Engineer: The target is a truncated Mg2+ and Co2+ transporter protein from Lacticaseibacillus.

Target sequence: MITCYQIQKQRNVQVATDDQANWIRVQSPLPQELQTLATKYGLPKTYVDAALDQHENARVEGLNPADDVPGLIVLRYPIEMTNEMGFRQFNTVPLTMILLADRVITVMDHPLQAFDDLAEQKLSPKPEEFALELLWRVLH

Starting nanobody, numbered sequentially along the chain: EVQLVESGGGLVQAGGSLGLSCSASGLNVRYNIMGWYRQAPGKQREFVARITSGGTINYADTVKGRFTISRDNAKNTVYLQMNSLKPEDTAVYYCSSERRFRERYWGQGTLVTVSS

Modelled complex:
Amino acid sequence: MITCYQIQKQRNVQVATDDQANWIRVQSPLPQELQTLATKYGLPKTYVDAALDQHENARVEGLNPADDVPGLIVLRYPIEMTNEMGFRQFNTVPLTMILLADRVITVMDHPLQAFDDLAEQKLSPKPEEFALELLWRVLH
Amino acid sequence: EVQLVESGGGLVQAGGSLGLSCSASGLNVRYNIMGWYRQAPGKQREFVARITSGGTINYADTVKGRFTISRDNAKNTVYLQMNSLKPEDTAVYYCSSERRFRERYWGQGTLVTVSS
């Protein structure tokens, strides 16, 4: 599922298409959905593979603008689940952030209430800044 | 080293058409916000058109409907097609790029003269 937001100074607006958005939120994607975005935005194959790999390690790539590639941030996010025995347990799922000049793409193969909440809250309209706000919320 | 090299400028009669190109080296136009600006004699540089990494296009109101920005990622080149030219369009036209973290680069410019 792809949800597109335009993060604005006064409010955030959900928009119909990714080309109108500065935050493209990809949740539990079919591989075709992510591949379509990757072709459109020229995302490196290794970034797509990382976003689809449930076992991908936390890492960063391309954060220096002079690298002339999109930025990549991969985190392991803890998710509480109930096992078949009825006990609470925590697993981790990857959260991938891809930084382009004018937008951020986030990919997670799980719902994330923190992002639902942030989509309704004031964020900086600058992609490099609201990406850090998203990251900060995830880490705390 | 980043270089943006404009070409295609020249003299054209009012009502005519002209195509500009901007060849980039040292950056990939695919990942950058690419744009065209212009500066008439004695005036400040003004925005003309831009195309984002995702293909979103914006125009200045004064050129909307007459100018078309486009991009060829394989050739690492950005274009500005100018139709229905007016004497007011006379200016030096500059190609620009903006990377993440707001690094901006400029070409040397190409002169467009529109005669009455």

Analyst: All structures and effects on binding here are computed by a model, not measured.

Engineer: The first variant combines Leu27Phe and Tyr31Asp. Binder Leu27 only grazes target Asp68, while binder Tyr31 lies against target Gly42, Val69 and Pro70 and hydrogen-bonds to the Gly42 backbone. What happens?

Analyst: Predicted affinity is far lower, so the starting design remains the reference. No reliable pose emerges. Replacing a packed ring with a carboxylate near an acidic loop could be costly, but either mutation may contribute.

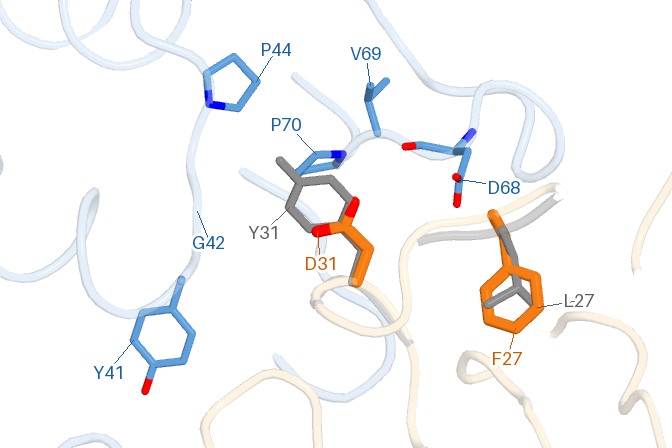
Tyr31Asp and Leu27Phe overlaid on the reference pose, with old side chains gray, new ones orange, and target residues including Gly42, Asp68 and Pro70 blue. These views use one predicted model apiece and draw its polar contacts as dashes; the text counts only contacts that most of the models share.

Engineer: Binder Asn28 hydrogen-bonds through its backbone to target Asp68. What does Asn28Arg do?

Analyst: The score is essentially unchanged, and Asn28 stays. Arginine keeps that bond and adds packing, a salt bridge and a hydrogen bond to the Asp68 backbone. The cost of ordering and desolvating a long side chain may offset these contacts.

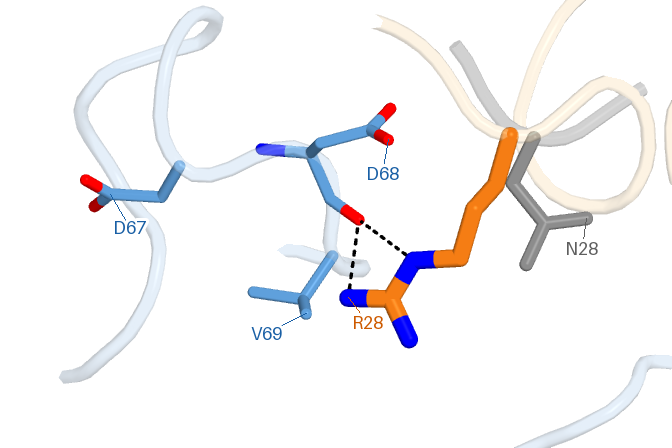
Asn28Arg beside target Asp67, Asp68 and Val69.

Engineer: And Ser53Ala? The serine hydrogen-bonds to target Asp102.

Analyst: Predicted affinity is about the same, so the reference holds. Alanine only brushes Asp102, and binder Arg100 loses its bond to the target Leu63 backbone. The hydroxyl seems to add little in this setting.

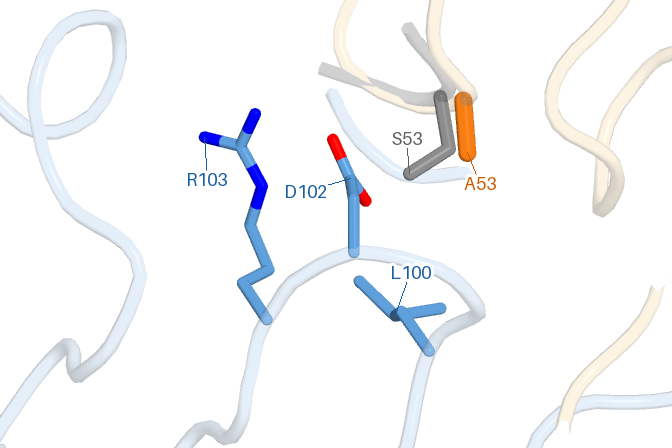
Ser53Ala with target Leu100, Asp102 and Arg103.

Engineer: Suppose Ser53Ala comes with Arg100Gln. Binder Arg100 hydrogen-bonds to the backbone of target Gly62, Leu63 and Val69, and rests against target Leu99, Leu100 and Ala101.

Analyst: That variant is expected to be a much weaker binder and is dropped. It has no dependable pose. Since Ser53Ala alone changes little, the loss points to Arg100Gln. Glutamine probably lacks the reach and the array of donors that arginine offers to backbone carbonyls.

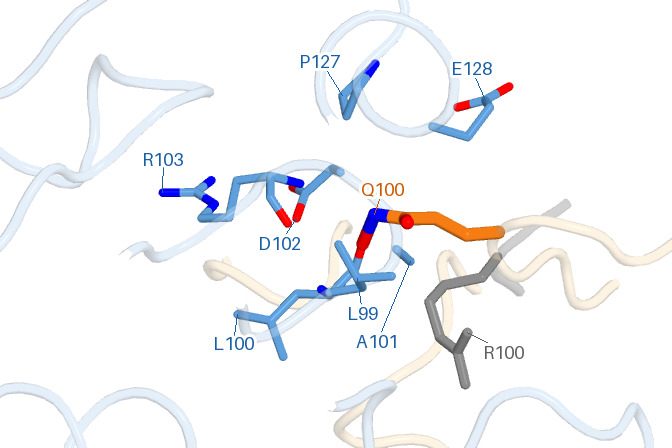
Arg100Gln with target Leu99, Leu100, Ala101 and Glu128.

Engineer: What about Thr52Leu with Phe101Leu? The threonine touches target Asp102 and hydrogen-bonds to it and Arg103, and the phenylalanine sits against target Pro65.

Analyst: This pair is far superior by the score and becomes the reference. Binder Leu52 packs against Asp102 without those bonds, and binder Leu101 meets target Pro65 and Glu128. Binder Asn32 gains a hydrogen bond to target Asp68, and binder Ser53 settles against target Tyr41 and Leu100, although binder Arg102 loses its salt bridge to Glu128. The loops may fit better overall, but neither mutation can be credited separately here.

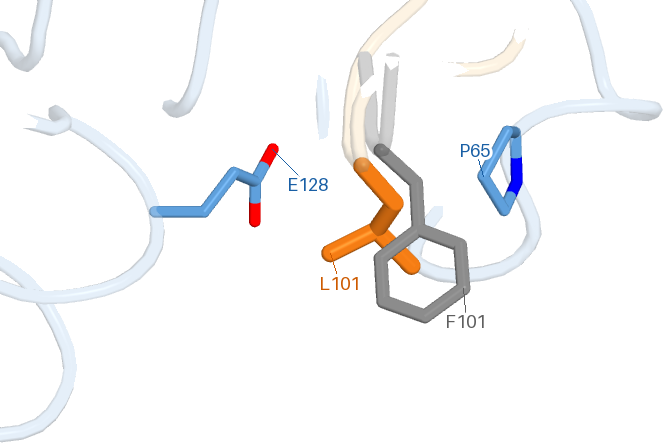
Phe101Leu with target Pro65 and Glu128.

Engineer: How do Leu27Glu and Ile33Gly fare? Binder Leu27 has only a glancing contact with target Asp68, while binder Ile33 covers target Ala101 and Asp102.

Analyst: Predicted affinity falls sharply, and neither is kept. The model cannot place this binder with confidence. Glycine may leave a gap and loosen the loop, and glutamate may repel Asp68, but their effects are not separated.

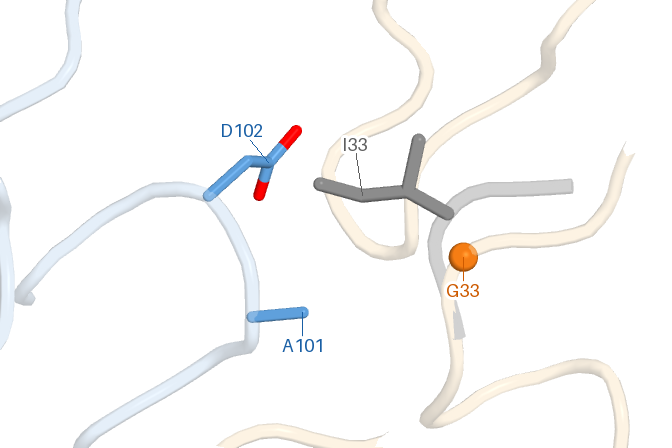
Ile33Gly beside target Ala101 and Asp102.

Engineer: Consider Arg100Lys with Leu101Ile. The arginine bonds to the target backbone at Gly62, Leu63 and Val69 and packs against Leu63, Leu99 and Leu100. Binder Leu101 contacts target Pro65 and Glu128.

Analyst: The variant is inferior by the score, so the reference stands. Lysine bonds to the target backbone at Gly62, Asp67 and Val69, and its packing moves to Pro70 and Gly71. Isoleucine scarcely reaches target Leu63 and Pro65, and binder Arg99 also loses its packing against Pro65. Preserving charge and hydrophobicity apparently is not enough when the shapes change.

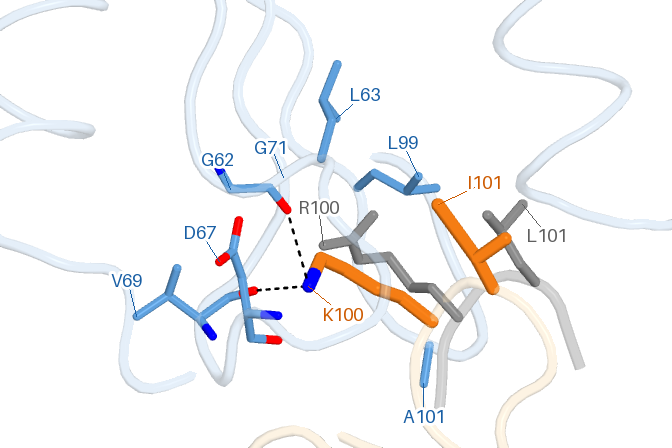
Arg100Lys and Leu101Ile with target Gly62, Leu63, Asp67 and Val69.

Engineer: And Tyr31Arg with Leu52Ile? The tyrosine bonds to target Gly42 and lies against it, Val69 and Pro70, while the leucine rests on target Asp102.

Analyst: A far weaker binder is expected, and both mutations are discarded. There is no trustworthy pose to explain why. Losing the aromatic ring is a plausible cause, as with Tyr31Asp, but a second mutation accompanies it in both cases.

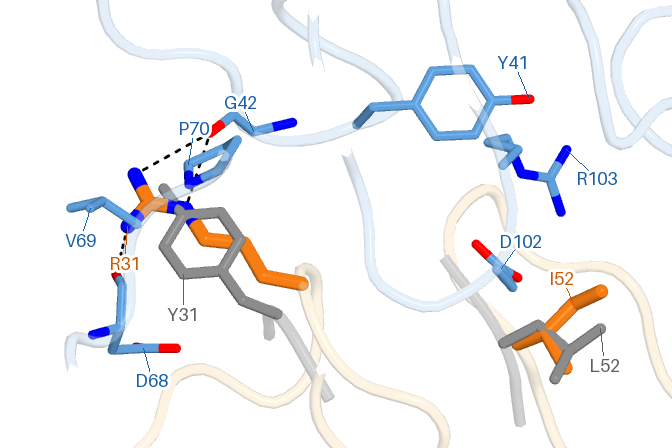
Tyr31Arg and Leu52Ile with target Gly42, Val69, Pro70 and Asp102.

Engineer: What comes of Asn32His with Arg99Asn? The asparagine hydrogen-bonds to target Asp68, and the arginine forms a salt bridge with Asp68 and touches target Pro65.

Analyst: Predicted affinity is higher, making this the reference. Binder His32 keeps the bond to Asp68, while binder Asn99 only skims target Pro65 and Ala101. Binder Tyr31 now packs against target Asp68 and binder Ser53 against target Arg103, and binder Arg102 bonds to the Ala101 backbone. Binder Arg100 loses its packing against target Leu100. The salt bridge seems dispensable, perhaps because neighbouring residues settle better, though which mutation helps is unresolved.

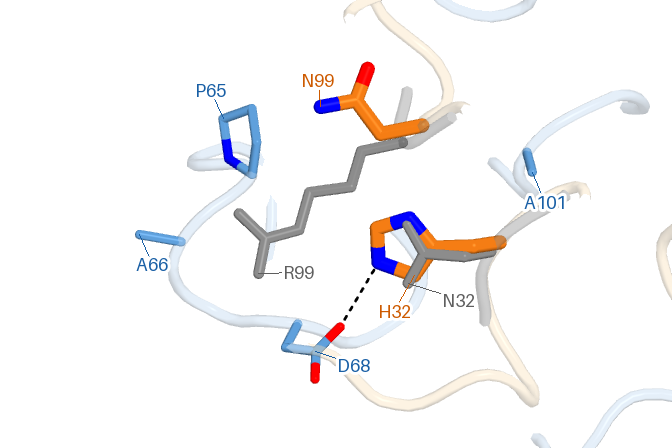
Arg99Asn and Asn32His with target Pro65, Asp68 and Ala101.

Engineer: Binder Ile33 lies over target Ala101 and Asp102. What does Ile33Thr do on its own?

Analyst: It is far inferior by the score, and Ile33 stays. Threonine gains a hydrogen bond to Asp102, but the bonds from binder His32 to target Asp68 and from binder Thr56 to target Arg103 disappear, as does the packing of binder Ser53 against Arg103. Isoleucine's nonpolar bulk probably helps seat both CDR1 and CDR2.

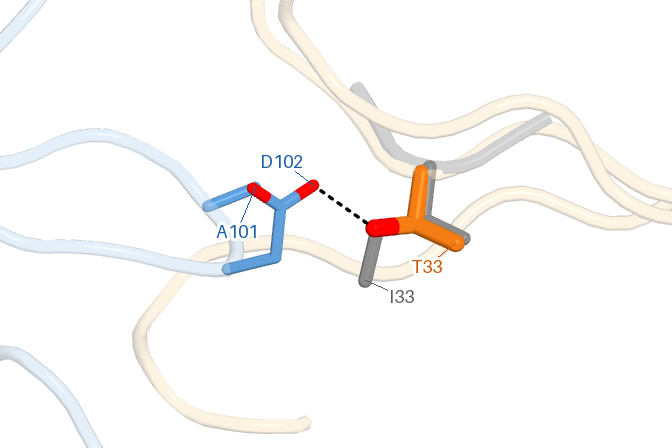
Ile33Thr with target Ala101 and Asp102.

Engineer: How about Leu52Thr with Ser53Ala? The leucine packs against target Asp102. The serine hydrogen-bonds to Asp102 through both backbone and side chain, and touches target Tyr41, Leu100 and Arg103.

Analyst: Predicted affinity is much lower, so the reference is unchanged. Threonine touches and hydrogen-bonds to Asp102, and the backbone of binder Gly54 gains a bond to it, but alanine makes only faint contact with target Tyr41, Ala101 and Asp102. Ser53Ala is neutral in the starting design, so the loss may reflect the missing leucine, a serine that matters more once it is enclosed, or both.

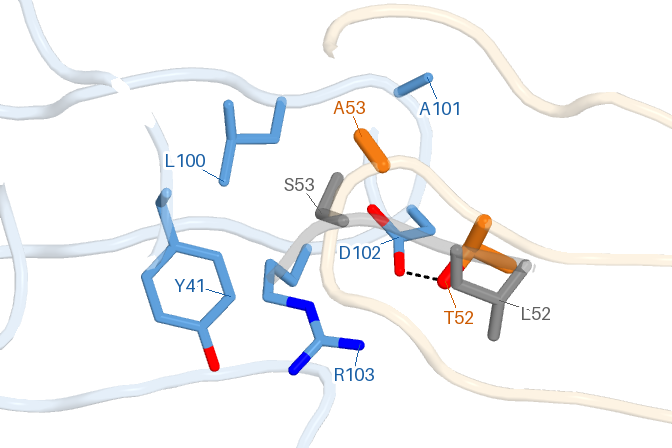
Ser53Ala and Leu52Thr with target Tyr41, Leu100, Asp102 and Arg103.

Engineer: Leu101Phe restores the starting residue where leucine touches target Pro65 and Glu128. How does it compare?

Analyst: It is expected to be a stronger binder and becomes the reference. The ring lies against target Leu63 and Pro65. Binder Arg102 regains its salt bridge to Glu128. Binder Arg100 recovers its packing against target Leu100, while losing its Glu128 contact and its bonds to the backbone of target Leu63 and Val69. A broad ring probably suits this nonpolar patch, which also suggests that Thr52Leu drives the earlier paired gain.

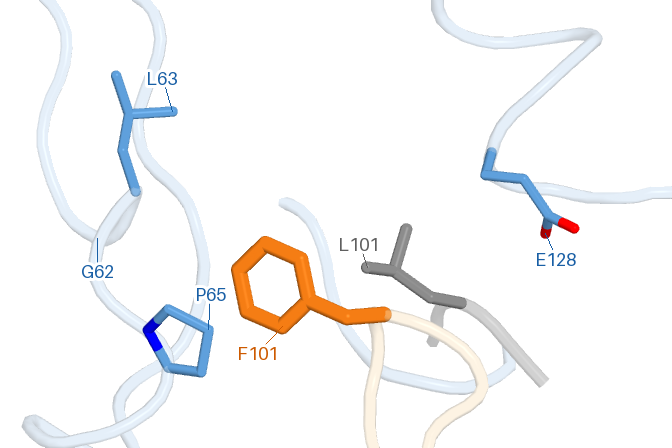
Leu101Phe with target Gly62, Leu63, Pro65 and Glu128.

Engineer: What about Ser53Phe with Arg102Pro? The serine sits among target Tyr41, Leu100 and Arg103, bonding to Asp102 and Arg103. The arginine bonds to the target Ala101 backbone and pairs with Glu128.

Analyst: By the score this is far inferior, and it is set aside. Phenylalanine packs against target Tyr41, Leu100, Ala101 and Asp102 without the serine's bonds, and proline has no stable contact. Binder Arg100 picks up a salt bridge to Glu128, but binder Arg30, Tyr31 and Leu52 lose contacts with target Thr39, Gly42 and Asp102, respectively. The ring may displace its neighbours, and proline may distort CDR3.

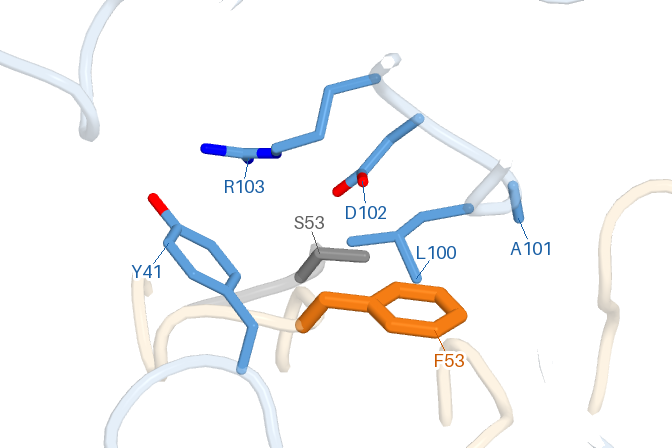
Ser53Phe with target Tyr41, Leu100, Ala101 and Asp102.

Engineer: And Gly54Arg with Arg100Tyr? The glycine lightly brushes target Asp19, Lys40 and Tyr41. Binder Arg100 bonds to the target Gly62 backbone and lies along target Leu99, Leu100 and Ala101.

Analyst: Predicted affinity drops steeply, so neither is carried forward. No convincing pose is found. Tyrosine may be unable to mimic arginine's backbone bonding, and position 54 may lack room for a large side chain.

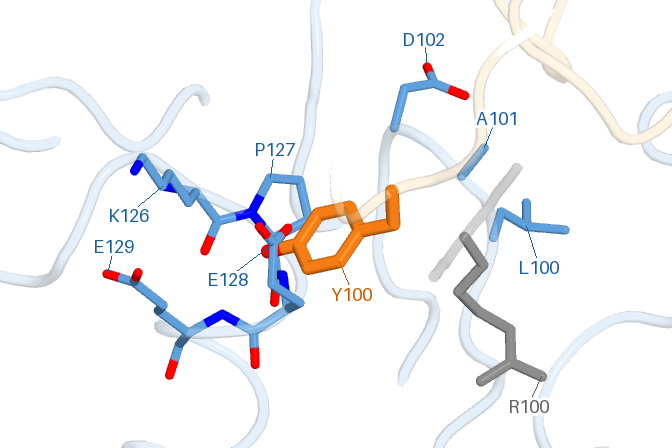
Arg100Tyr overlaid on the reference pose, with target Leu100, Ala101 and Glu128.

Engineer: Binder Arg102 engages the target Ala101 backbone and Glu128. What is the effect of Arg102Lys?

Analyst: The variant is expected to be a weaker binder, and Arg102 stays. Lysine barely reaches Ala101 and makes neither the hydrogen bond nor the salt bridge. Arginine's reach and branched head likely matter beyond its charge.

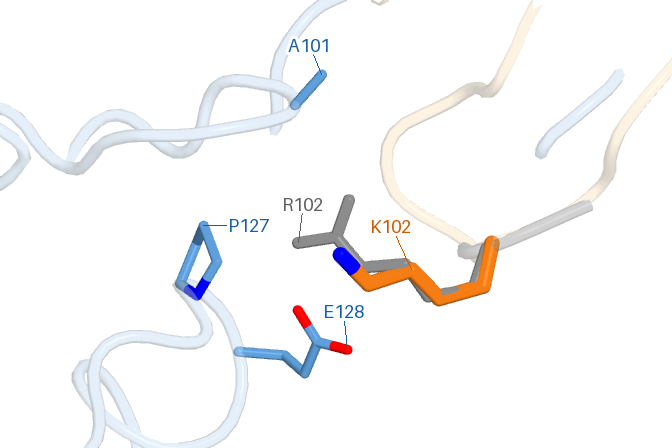
Arg102Lys with target Ala101, Pro127 and Glu128.

Engineer: What does Gly54Tyr do, given the glycine's slight contact with target Asp19, Lys40 and Tyr41?

Analyst: Predicted affinity is far lower, and Gly54 stays. Tyrosine packs against target Gln20, Ala21, Asn22, Asp102 and Arg103, but binder Ser53 loses its packing against Tyr41, and binder Thr56 its bond to Arg103. Accommodating the ring probably shifts CDR2 out of a better position.

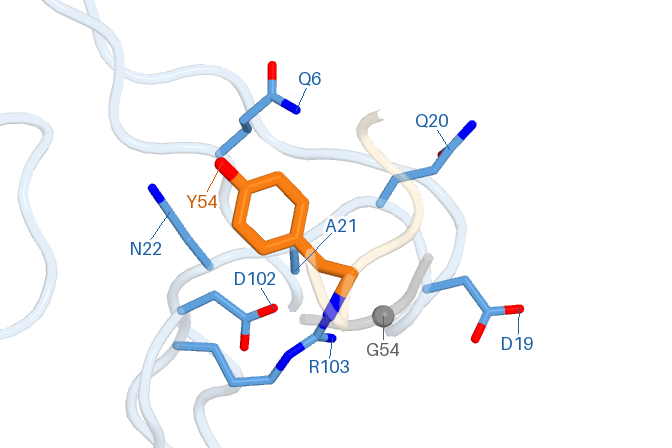
Gly54Tyr with the reference binder overlaid on the new pose, near target Gln20, Ala21, Asn22, Asp102 and Arg103.

Engineer: Which design is best overall?

Analyst: It is the reference carrying Asn32His, Thr52Leu and Arg99Asn, with Phe101 restored. It is far superior to the start by the score, and its interface is confidently predicted.

Final sequence: EVQLVESGGGLVQAGGSLGLSCSASGLNVRYHIMGWYRQAPGKQREFVARILSGGTINYADTVKGRFTISRDNAKNTVYLQMNSLKPEDTAVYYCSSENRFRERYWGQGTLVTVSS

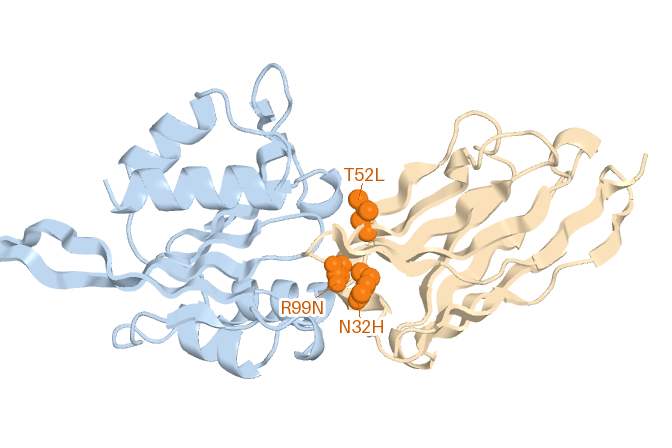
The whole final complex, with the target pale blue, the binder pale orange and side chains that differ from the start as orange spheres.

Engineer: What does this target want from a binder?

Analyst: In CDR3, the predictions favor arginine at 100 to reach the target backbone near Gly62, phenylalanine at 101 against target Leu63 and Pro65, and arginine at 102 to engage target Ala101 and Glu128. Binder position 99 need not be charged.

In CDR1, they favor nonpolar Ile33 over target Ala101 and Asp102, and probably aromatic Tyr31 against target Gly42, Val69 and Pro70, with a hydrogen-bond donor at binder position 32 for target Asp68. In CDR2, they favor leucine at 52, a small residue such as serine at 53, and glycine at 54. The support for Tyr31, Leu52 and Ser53 comes from paired mutations and is less certain.

The predictions argue against bulk at 54 and possibly 53, against a smaller or polar residue at 33, and against treating lysine as equivalent to arginine. They give no reward for an added hydrogen bond or salt bridge in itself, since its value seems to depend on how the surrounding loops fit.